# A nanobody against the Lacticaseibacillus stress response regulator gls24 homolog

Target sequence: MDAVATPPVAASPAVTRETLMANSRLTFEDKVIEKIAALCAREIDGLLGMDGTMMDNLTETFSSGENITKGISAEVGEKQVAIDMDVFLAFDSDAQAIFKQLCEKISAQITRMTGLQLVELNLHVKDVLTKREWQKK

Starting nanobody (VHH) sequence: QVQLVETGGGLVQAGGSLRLSCATSGFDFREAGGGWYRQAPGKERELVASILRKGKTRYADSVKGRFTISRDNAKNTISLEMNSLKPDDTAVYYCNIRRLTDENPHNWGQGTQVTVSS

A model of the two together, with the target as the first chain:
């Protein structure tokens, strides 16, 4: 009984867009995610800023990128992100509403900009301040 | 299955030092963040220190400068070096692991008692 000959090994396929994507990776530094979160936070009424600096005292855009992300930490995985934030809120603000808005804005921007999924946001309110108290910090 | 085993708790005089250790297994430690939390009687559990998978740390204001969190990816451990201990540091200390997942992202140890006497 003759054994059936195995077919010849197929030639390697030409590089296609699909093959290029399979051989390639897009990754993000944790600071990219932290910056997205920081910029989203600036748009939320009642959120004064993060622990470590006032948002309107941002010489760090000129001298140090680390000040932009103070008070924000991101765990960035292959497909998912978790964020921890230490913040100050304005007196008489609705903390639950601020939290919901922050979750919505950060999640939407992270998905849009990076394709990653925000799976956890921990918002720690350090204090509630008047704008006068915040400006003196 | 995820396992977290805390050691290093005990009784110490004020001003003394302790080192807590959390041995972990059952998951990819390099892809997880970790931390130490504490709970004193009648109080809510609070973060003491956290350390991200890449080593970035956060500390509660009350322990900053006195406590140091570290991780050893070779031994899959998270440690908390506690110096200049105060009676207010008395609590049950819990190891925590946070994985990036939709399901049960946090896993907790059983806790270890730290008691600081004056």
């Amino acid at each position: 009984m003759d054994a059936v000959a195995t077919p010849p090994v197929a030639a390697s396929p030409a590089v296609t867009r699909e093959t290029l994507m399979a051989n390639s990776r897009l990754t993000f530094e944790d600071k990219v995610i932290e910056k997205i979160a920081a910029l989203c936070a600036r748009e939320i009424d009642g959120l004064l800023g993060m622990d470590g600096t006032m948002m309107d005292n941002l010489t760090e855009t000129f001298s140090s990128g680390e000040n932009i992300t103070k008070g924000i930490s991101a765990e960035v995985g292959e497909k998912q992100v978790a964020i921890d934030m230490d913040v100050f809120l304005a007196f008489d603000s609705d903390a639950q509403a601020i939290f919901k808005q922050l979750c919505e804005k950060i999640s939407a921007q992270i998905t849009r900009m990076t394709g990653l999924q925000l799976v956890e946001l921990n918002l720690h309110v350090k204090d509630v301040l008047t704008k006068r108290e915040w400006q003196k910090k | 299955q995820v396992q977290l085993v805390e050691t290093g708790g005990g009784l110490v005089q004020a001003g003394g030092s302790l080192r807590l250790s959390c041995a972990t297994s059952g998951f990819d430690f390099r892809e997880a963040g970790g931390g130490w939390y504490r709970q004193a009687p009648g109080k809510e559990r609070e973060l003491v220190a956290s350390i991200l998978r890449k080593g970035k740390t956060r500390y509660a204001d009350s322990v900053k400068g006195r406590f140091t969190i570290s991780r050893d990816n070779a031994k899959n451990t998270i440690s908390l070096e506690m110096n200049s201990l105060k009676p207010d540091d008395t609590a049950v200390y819990y190891c925590n692991i946070r994985r990036l997942t939709d399901e049960n992202p946090h896993n907790w140890g059983q806790g270890t008692q730290v008691t600081v006497s004056s």

The target site is a largely acidic stretch of strands carrying Glu75, Asp84, Asp86 and Glu120, beside helical Asp30 and Glu34. The binder meets it mainly through its CDR2 and CDR3 loops. Numbering is sequential along each chain and follows no antibody scheme.

All structures here are computed, as is every verdict on whether a swap strengthens, weakens or preserves binding; nothing is measured. Swaps are always in the binder, and each variant is compared with its parent, the best design so far.

## The CDR loops around target Glu75

Q: Can p.Arg53Ile with p.Arg98Asp be regarded as beneficial for engagement of the target?

A: No, the pair is predicted to be highly detrimental. In the parent, CDR2 Arg53 hydrogen-bonds with target Glu75 and the Val76 backbone, while CDR3 Arg98 forms a salt bridge with target Asp84. The variant has no reliable placement. Removing positive charges and adding a carboxylate plausibly suits this acidic surface poorly, though neither swap can be blamed alone.

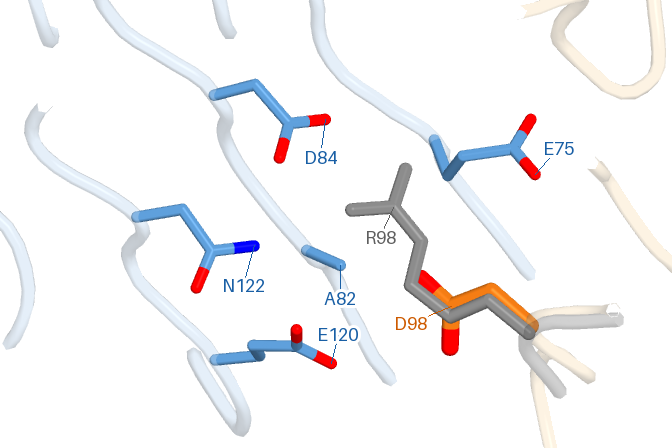
The p.Arg98Asp swap, laid onto the parent's pose, with the old side chain gray, the new one orange and target Glu75, Ala82, Asp84, Glu120 and Asn122 blue. These views use one predicted model apiece and draw its polar contacts as dashes; the text counts only contacts that most of the models share.

Q: Would p.Gly33Asp likely compromise the hold of the binder on the target?

A: Yes, the predicted hold is far weaker. CDR1 Gly33 only grazes target Glu75, and with aspartate no convincing complex emerges. The added side chain may crowd the interface and repel that glutamate.

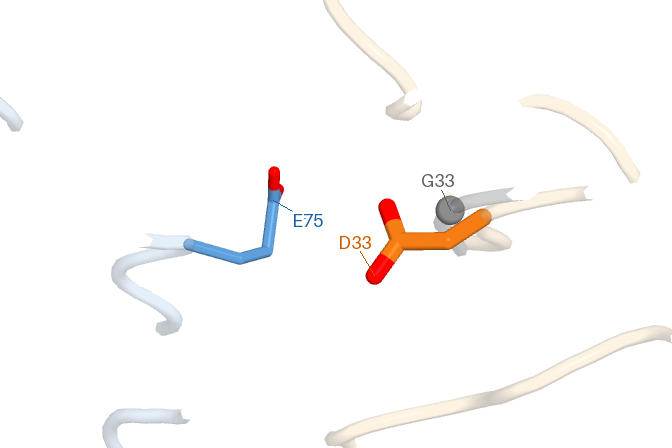
The p.Gly33Asp swap beside target Glu75.

Q: Is the p.Ala32Leu variant worth pursuing for binding?

A: No, it is predicted to bind far worse. CDR1 Ala32 has no lasting target contact and the variant's position is uncertain, so contacts do not explain the loss. The larger leucine might disturb the loop's shape.

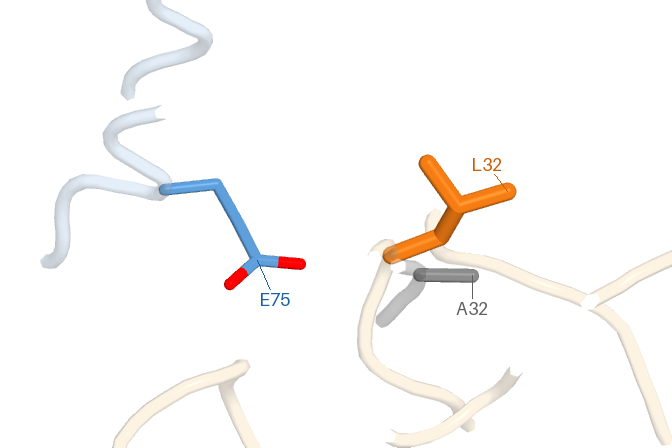
The p.Ala32Leu swap, laid onto the parent's pose, with target Glu75.

Q: Can p.Gly33Asp with p.Arg53Lys be regarded as beneficial?

A: No, computed binding falls steeply, and the starting design remains the parent. Lysine keeps the charge of binder Arg53, yet no dependable arrangement against target Glu75 and Val76 appears. Since p.Gly33Asp is very damaging alone, this says little about lysine.

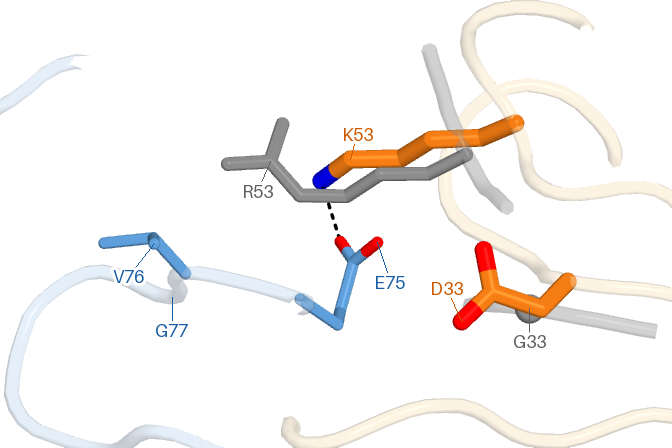
The p.Arg53Lys and p.Gly33Asp swaps with target Glu75, Val76 and Gly77.

## CDR2 and CDR3 on the strands

Q: Would p.Leu52Tyr likely compromise the binder's hold?

A: Unlikely; the hold is predicted to tighten, and this variant becomes the parent. CDR2 Leu52 rests only against target Glu75. Tyrosine covers target Ser73, Ala74 and Glu75 and hydrogen-bonds to Asp84. Binder Lys56 also gains packing and a hydrogen bond with target Ser73, and binder Arg98 gains a salt bridge to target Glu120. A flat ring tipped with a hydroxyl seems well suited to lying across a strand and reaching a carboxylate beyond it.

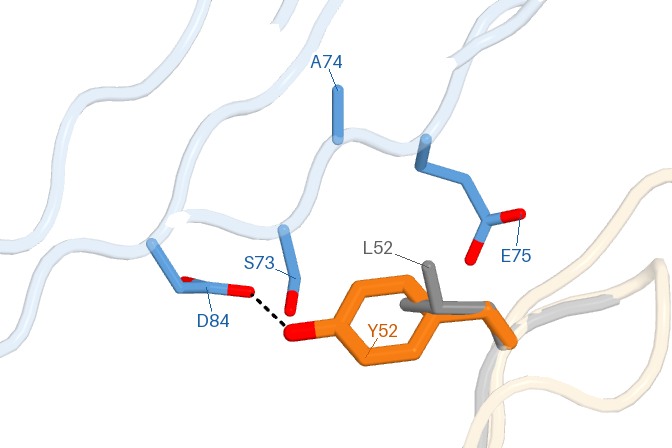
The p.Leu52Tyr swap with target Ser73, Ala74, Glu75 and Asp84.

Q: Is the variant combining p.Arg53Trp and p.Leu100His worth pursuing?

A: No, it is expected to bind worse. Tryptophan lies against target Glu75, Gly77 and Gln80 to Ala82, but lacks arginine's hydrogen bonds. CDR3 Leu100 covers much of that patch in the parent, whereas histidine sits against target Val119 and Glu120, hydrogen-bonding to the latter. The binder shifts: its Tyr52 leaves target Ser73 and Ala74, and its Lys56 loses a hydrogen bond to the target Ile72 backbone. The new contacts apparently do not repay what the pair displaces.

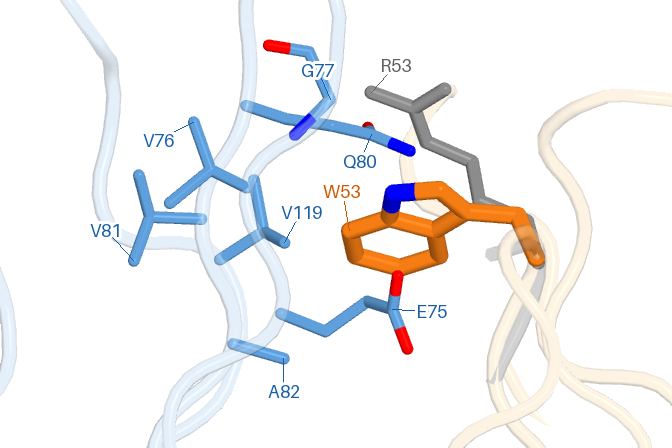
The p.Arg53Trp swap, with the parent laid onto the new pose, near target Glu75 to Gly77, Gln80 to Ala82 and Val119.

## CDR3 near target Glu120 and Gln80

Q: Can p.His106Arg be regarded as beneficial for engagement?

A: No, it is predicted to be detrimental. Binder His106 both nestles against target Glu120 and hydrogen-bonds to it. Arginine replaces this with a salt bridge, and binder Leu100 loses touch with target Ala82. Close fit may matter more here than added positive charge.

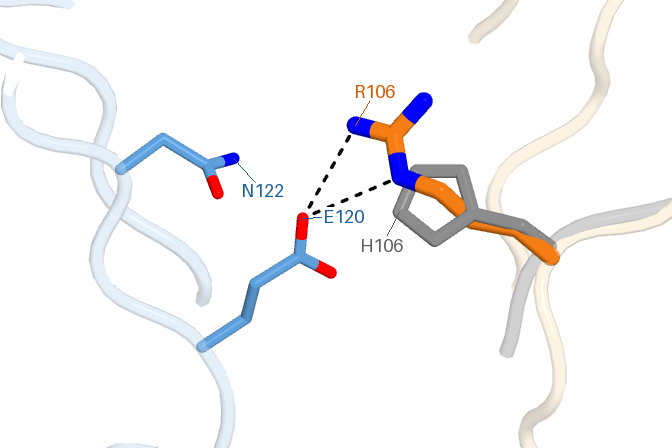
The p.His106Arg swap with target Glu120 and Asn122.

Q: Would p.Arg98Tyr likely compromise the binder's hold?

A: Yes, the modelled hold weakens sharply. Binder Arg98 lies against target Ala82 and pairs with the charges of Asp84 and Glu120. Neutral tyrosine cannot form salt bridges, which probably explains why the variant finds no well-defined position.

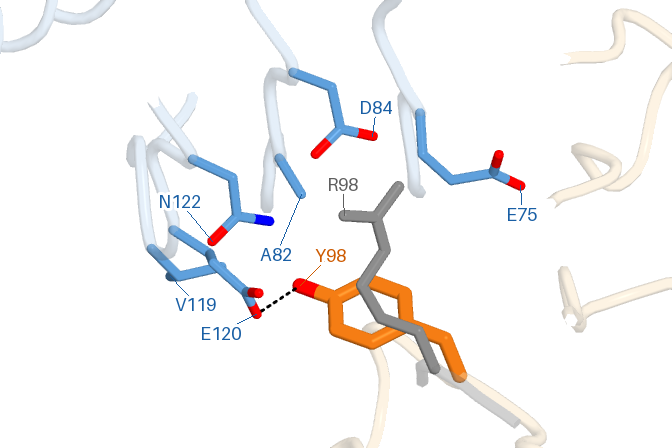
The p.Arg98Tyr swap with target Glu75, Ala82, Asp84, Val119, Glu120 and Asn122.

Q: Is the p.Asp102Gly variant worth pursuing?

A: Not for binding; the prediction is about unchanged, and the parent stays. Either residue only brushes target Gln80. Elsewhere, binder Lys54 gains a salt bridge to target Glu29, while binder Leu100 loses target Ala82 and binder Thr101 loses its backbone hydrogen bond to target Gln80. The aspartate seems to contribute little in this parent.

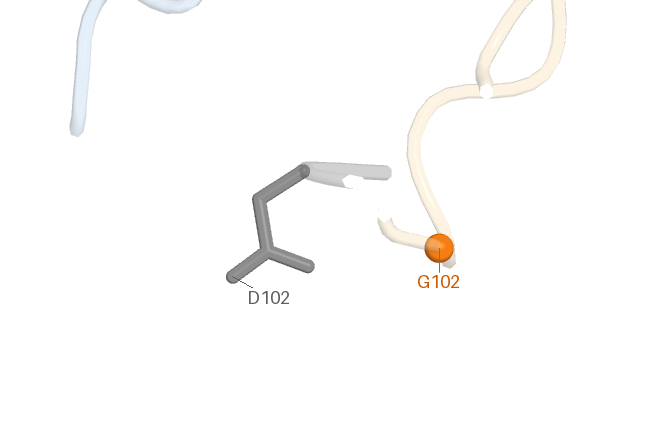
The p.Asp102Gly swap, with the parent laid onto the new pose and no target residue near enough to draw.

Q: Can p.Pro105Glu be regarded as beneficial?

A: No, it is predicted to be essentially inconsequential and is not kept. Binder Pro105 skims target Glu120, and glutamate makes no persistent contact. Gains elsewhere, such as binder Asn104 against target Val119, may offset losses, such as binder Leu100 against target Val81.

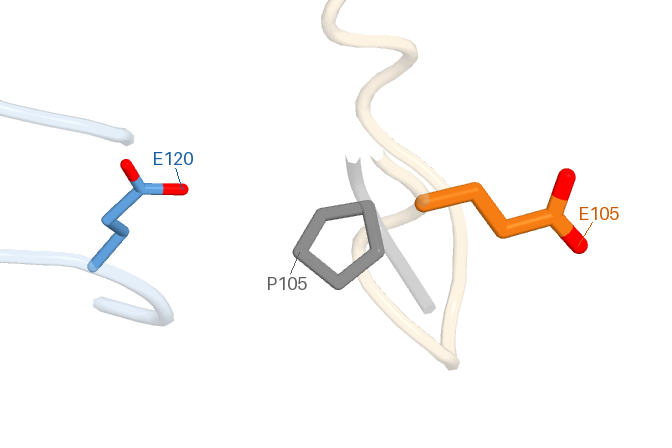
The p.Pro105Glu swap with target Glu120.

## The surface around target Glu75 and Asp84

Q: Would p.Gly33Arg with p.Thr101Arg likely compromise the hold?

A: Yes, the computed hold is weaker. Binder Arg33 leans on target Glu75 and forms a salt bridge with Asp84, while binder Arg101 keeps threonine's backbone hydrogen bond to target Gln80. However, CDR2 loses packing on target Ser73 and Ala74, and its Lys54 trades target Asp30 for Glu29. Bulk at position 33 may unsettle CDR2 despite a suitable charge, but these swaps are not tested separately.

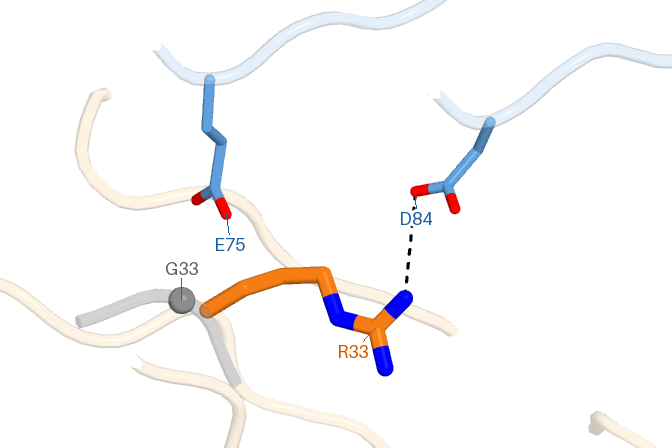
The p.Gly33Arg swap with target Glu75 and Asp84.

Q: Is the p.Tyr52His variant worth pursuing for binding?

A: No, predicted binding is far worse, with no trustworthy docked position. Histidine is aromatic and polar but shorter than tyrosine, so it may be unable to cover target Ser73 to Glu75 while reaching Asp84.

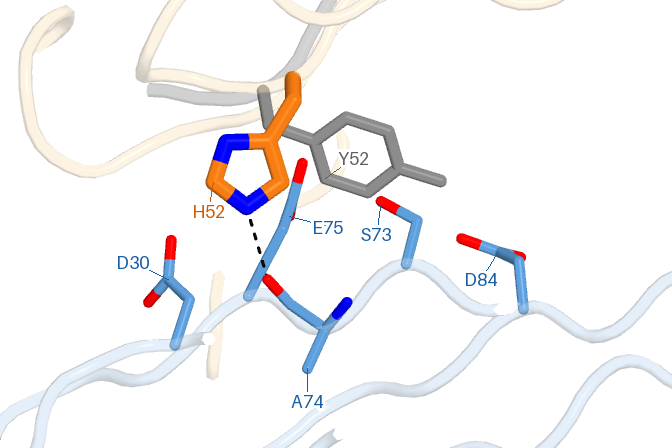
The p.Tyr52His swap with target Asp30, Ser73, Ala74, Glu75 and Asp84.

Q: Can p.Arg53Tyr be regarded as beneficial for engagement?

A: No, it is expected to be strongly detrimental. Binder Arg53 lies along target Glu75 and donates a hydrogen bond to the Val76 backbone, whereas the variant cannot be placed with confidence. A rigid, neutral ring seems a poor substitute for a flexible, charged donor here.

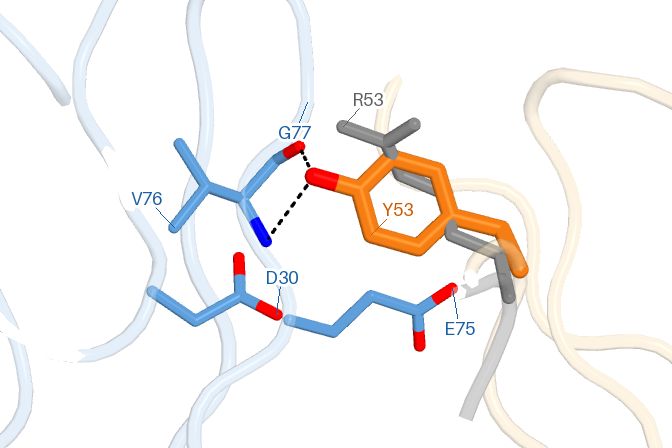
The p.Arg53Tyr swap with target Asp30, Glu75, Val76 and Gly77.

Q: Would p.Tyr52Thr likely compromise the binder's hold?

A: Yes, the hold is predicted to loosen. Threonine still meets target Glu75 but gives up tyrosine's contacts with Ser73, Ala74 and Asp84. Binder Lys56 also loses its hydrogen bond to target Ser73. Despite some new contacts elsewhere, a hydroxyl without tyrosine's reach appears insufficient.

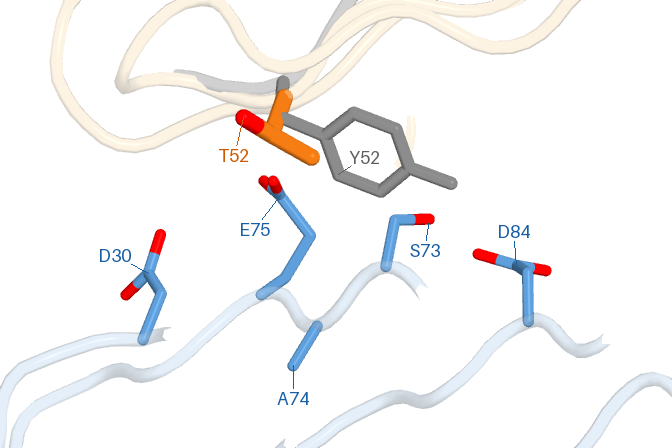
The p.Tyr52Thr swap with target Asp30, Ser73, Ala74, Glu75 and Asp84.

## CDR3 along target Gln80, Val119 and Glu120

Q: Is the variant combining p.Thr101Asn and p.Pro105Leu worth pursuing?

A: Yes, it is predicted to bind better and becomes the parent. Binder Asn101 preserves the backbone hydrogen bond to target Gln80. Leucine settles against target Val119 and Glu120, where proline hardly reaches the glutamate. Binder Arg98 adds a salt bridge to target Glu75, although binder Leu100 loses target Ala82. Added nonpolar packing is a plausible cause, but neither swap is tested alone.

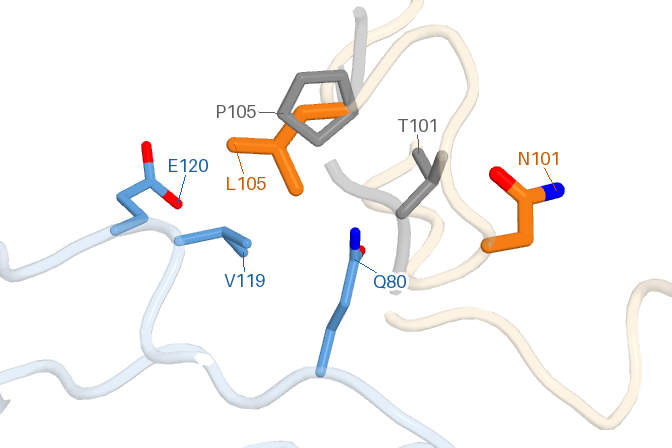
The p.Thr101Asn and p.Pro105Leu swaps, with the parent laid onto the new pose, near target Gln80, Val119 and Glu120.

## The whole interface

The best design carries p.Leu52Tyr, p.Thr101Asn and p.Pro105Leu, and is predicted to bind far better than the starting nanobody, with a confidently modelled interface.

Final sequence: QVQLVETGGGLVQAGGSLRLSCATSGFDFREAGGGWYRQAPGKERELVASIYRKGKTRYADSVKGRFTISRDNAKNTISLEMNSLKPDDTAVYYCNIRRLNDENLHNWGQGTQVTVSS

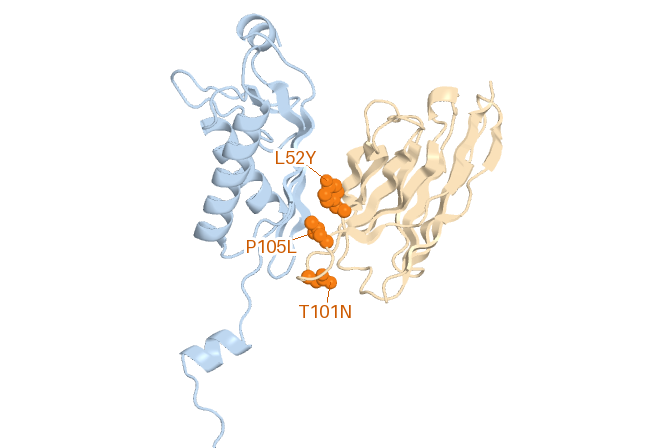
The final complex, with the target pale blue, the binder pale orange and side chains that differ from the start as orange spheres.

The predictions favor well-placed positive charges and close packing on the target's strands. In CDR2, they favor a long, hydroxyl-bearing ring at Tyr52 and a flexible, charged donor at Arg53. Binder Lys54, Lys56 and Arg58 pair with target Asp30, Glu34 and Asp86 respectively, and framework Asp61 with target Lys126, although no variant tests these positions.

In CDR3, they favor Arg98 among target Glu75, Asp84 and Glu120, nonpolar Leu100 against the strands, His106 on target Glu120, and Asn101 together with Leu105.

They disfavor enlarging binder Ala32 or Gly33, shortening Tyr52, and replacing Arg53 or Arg98 with aromatic rings. Extra positive charge is no general remedy: even on this acidic site, variants that gain a salt bridge while losing existing packing can be predicted to bind worse.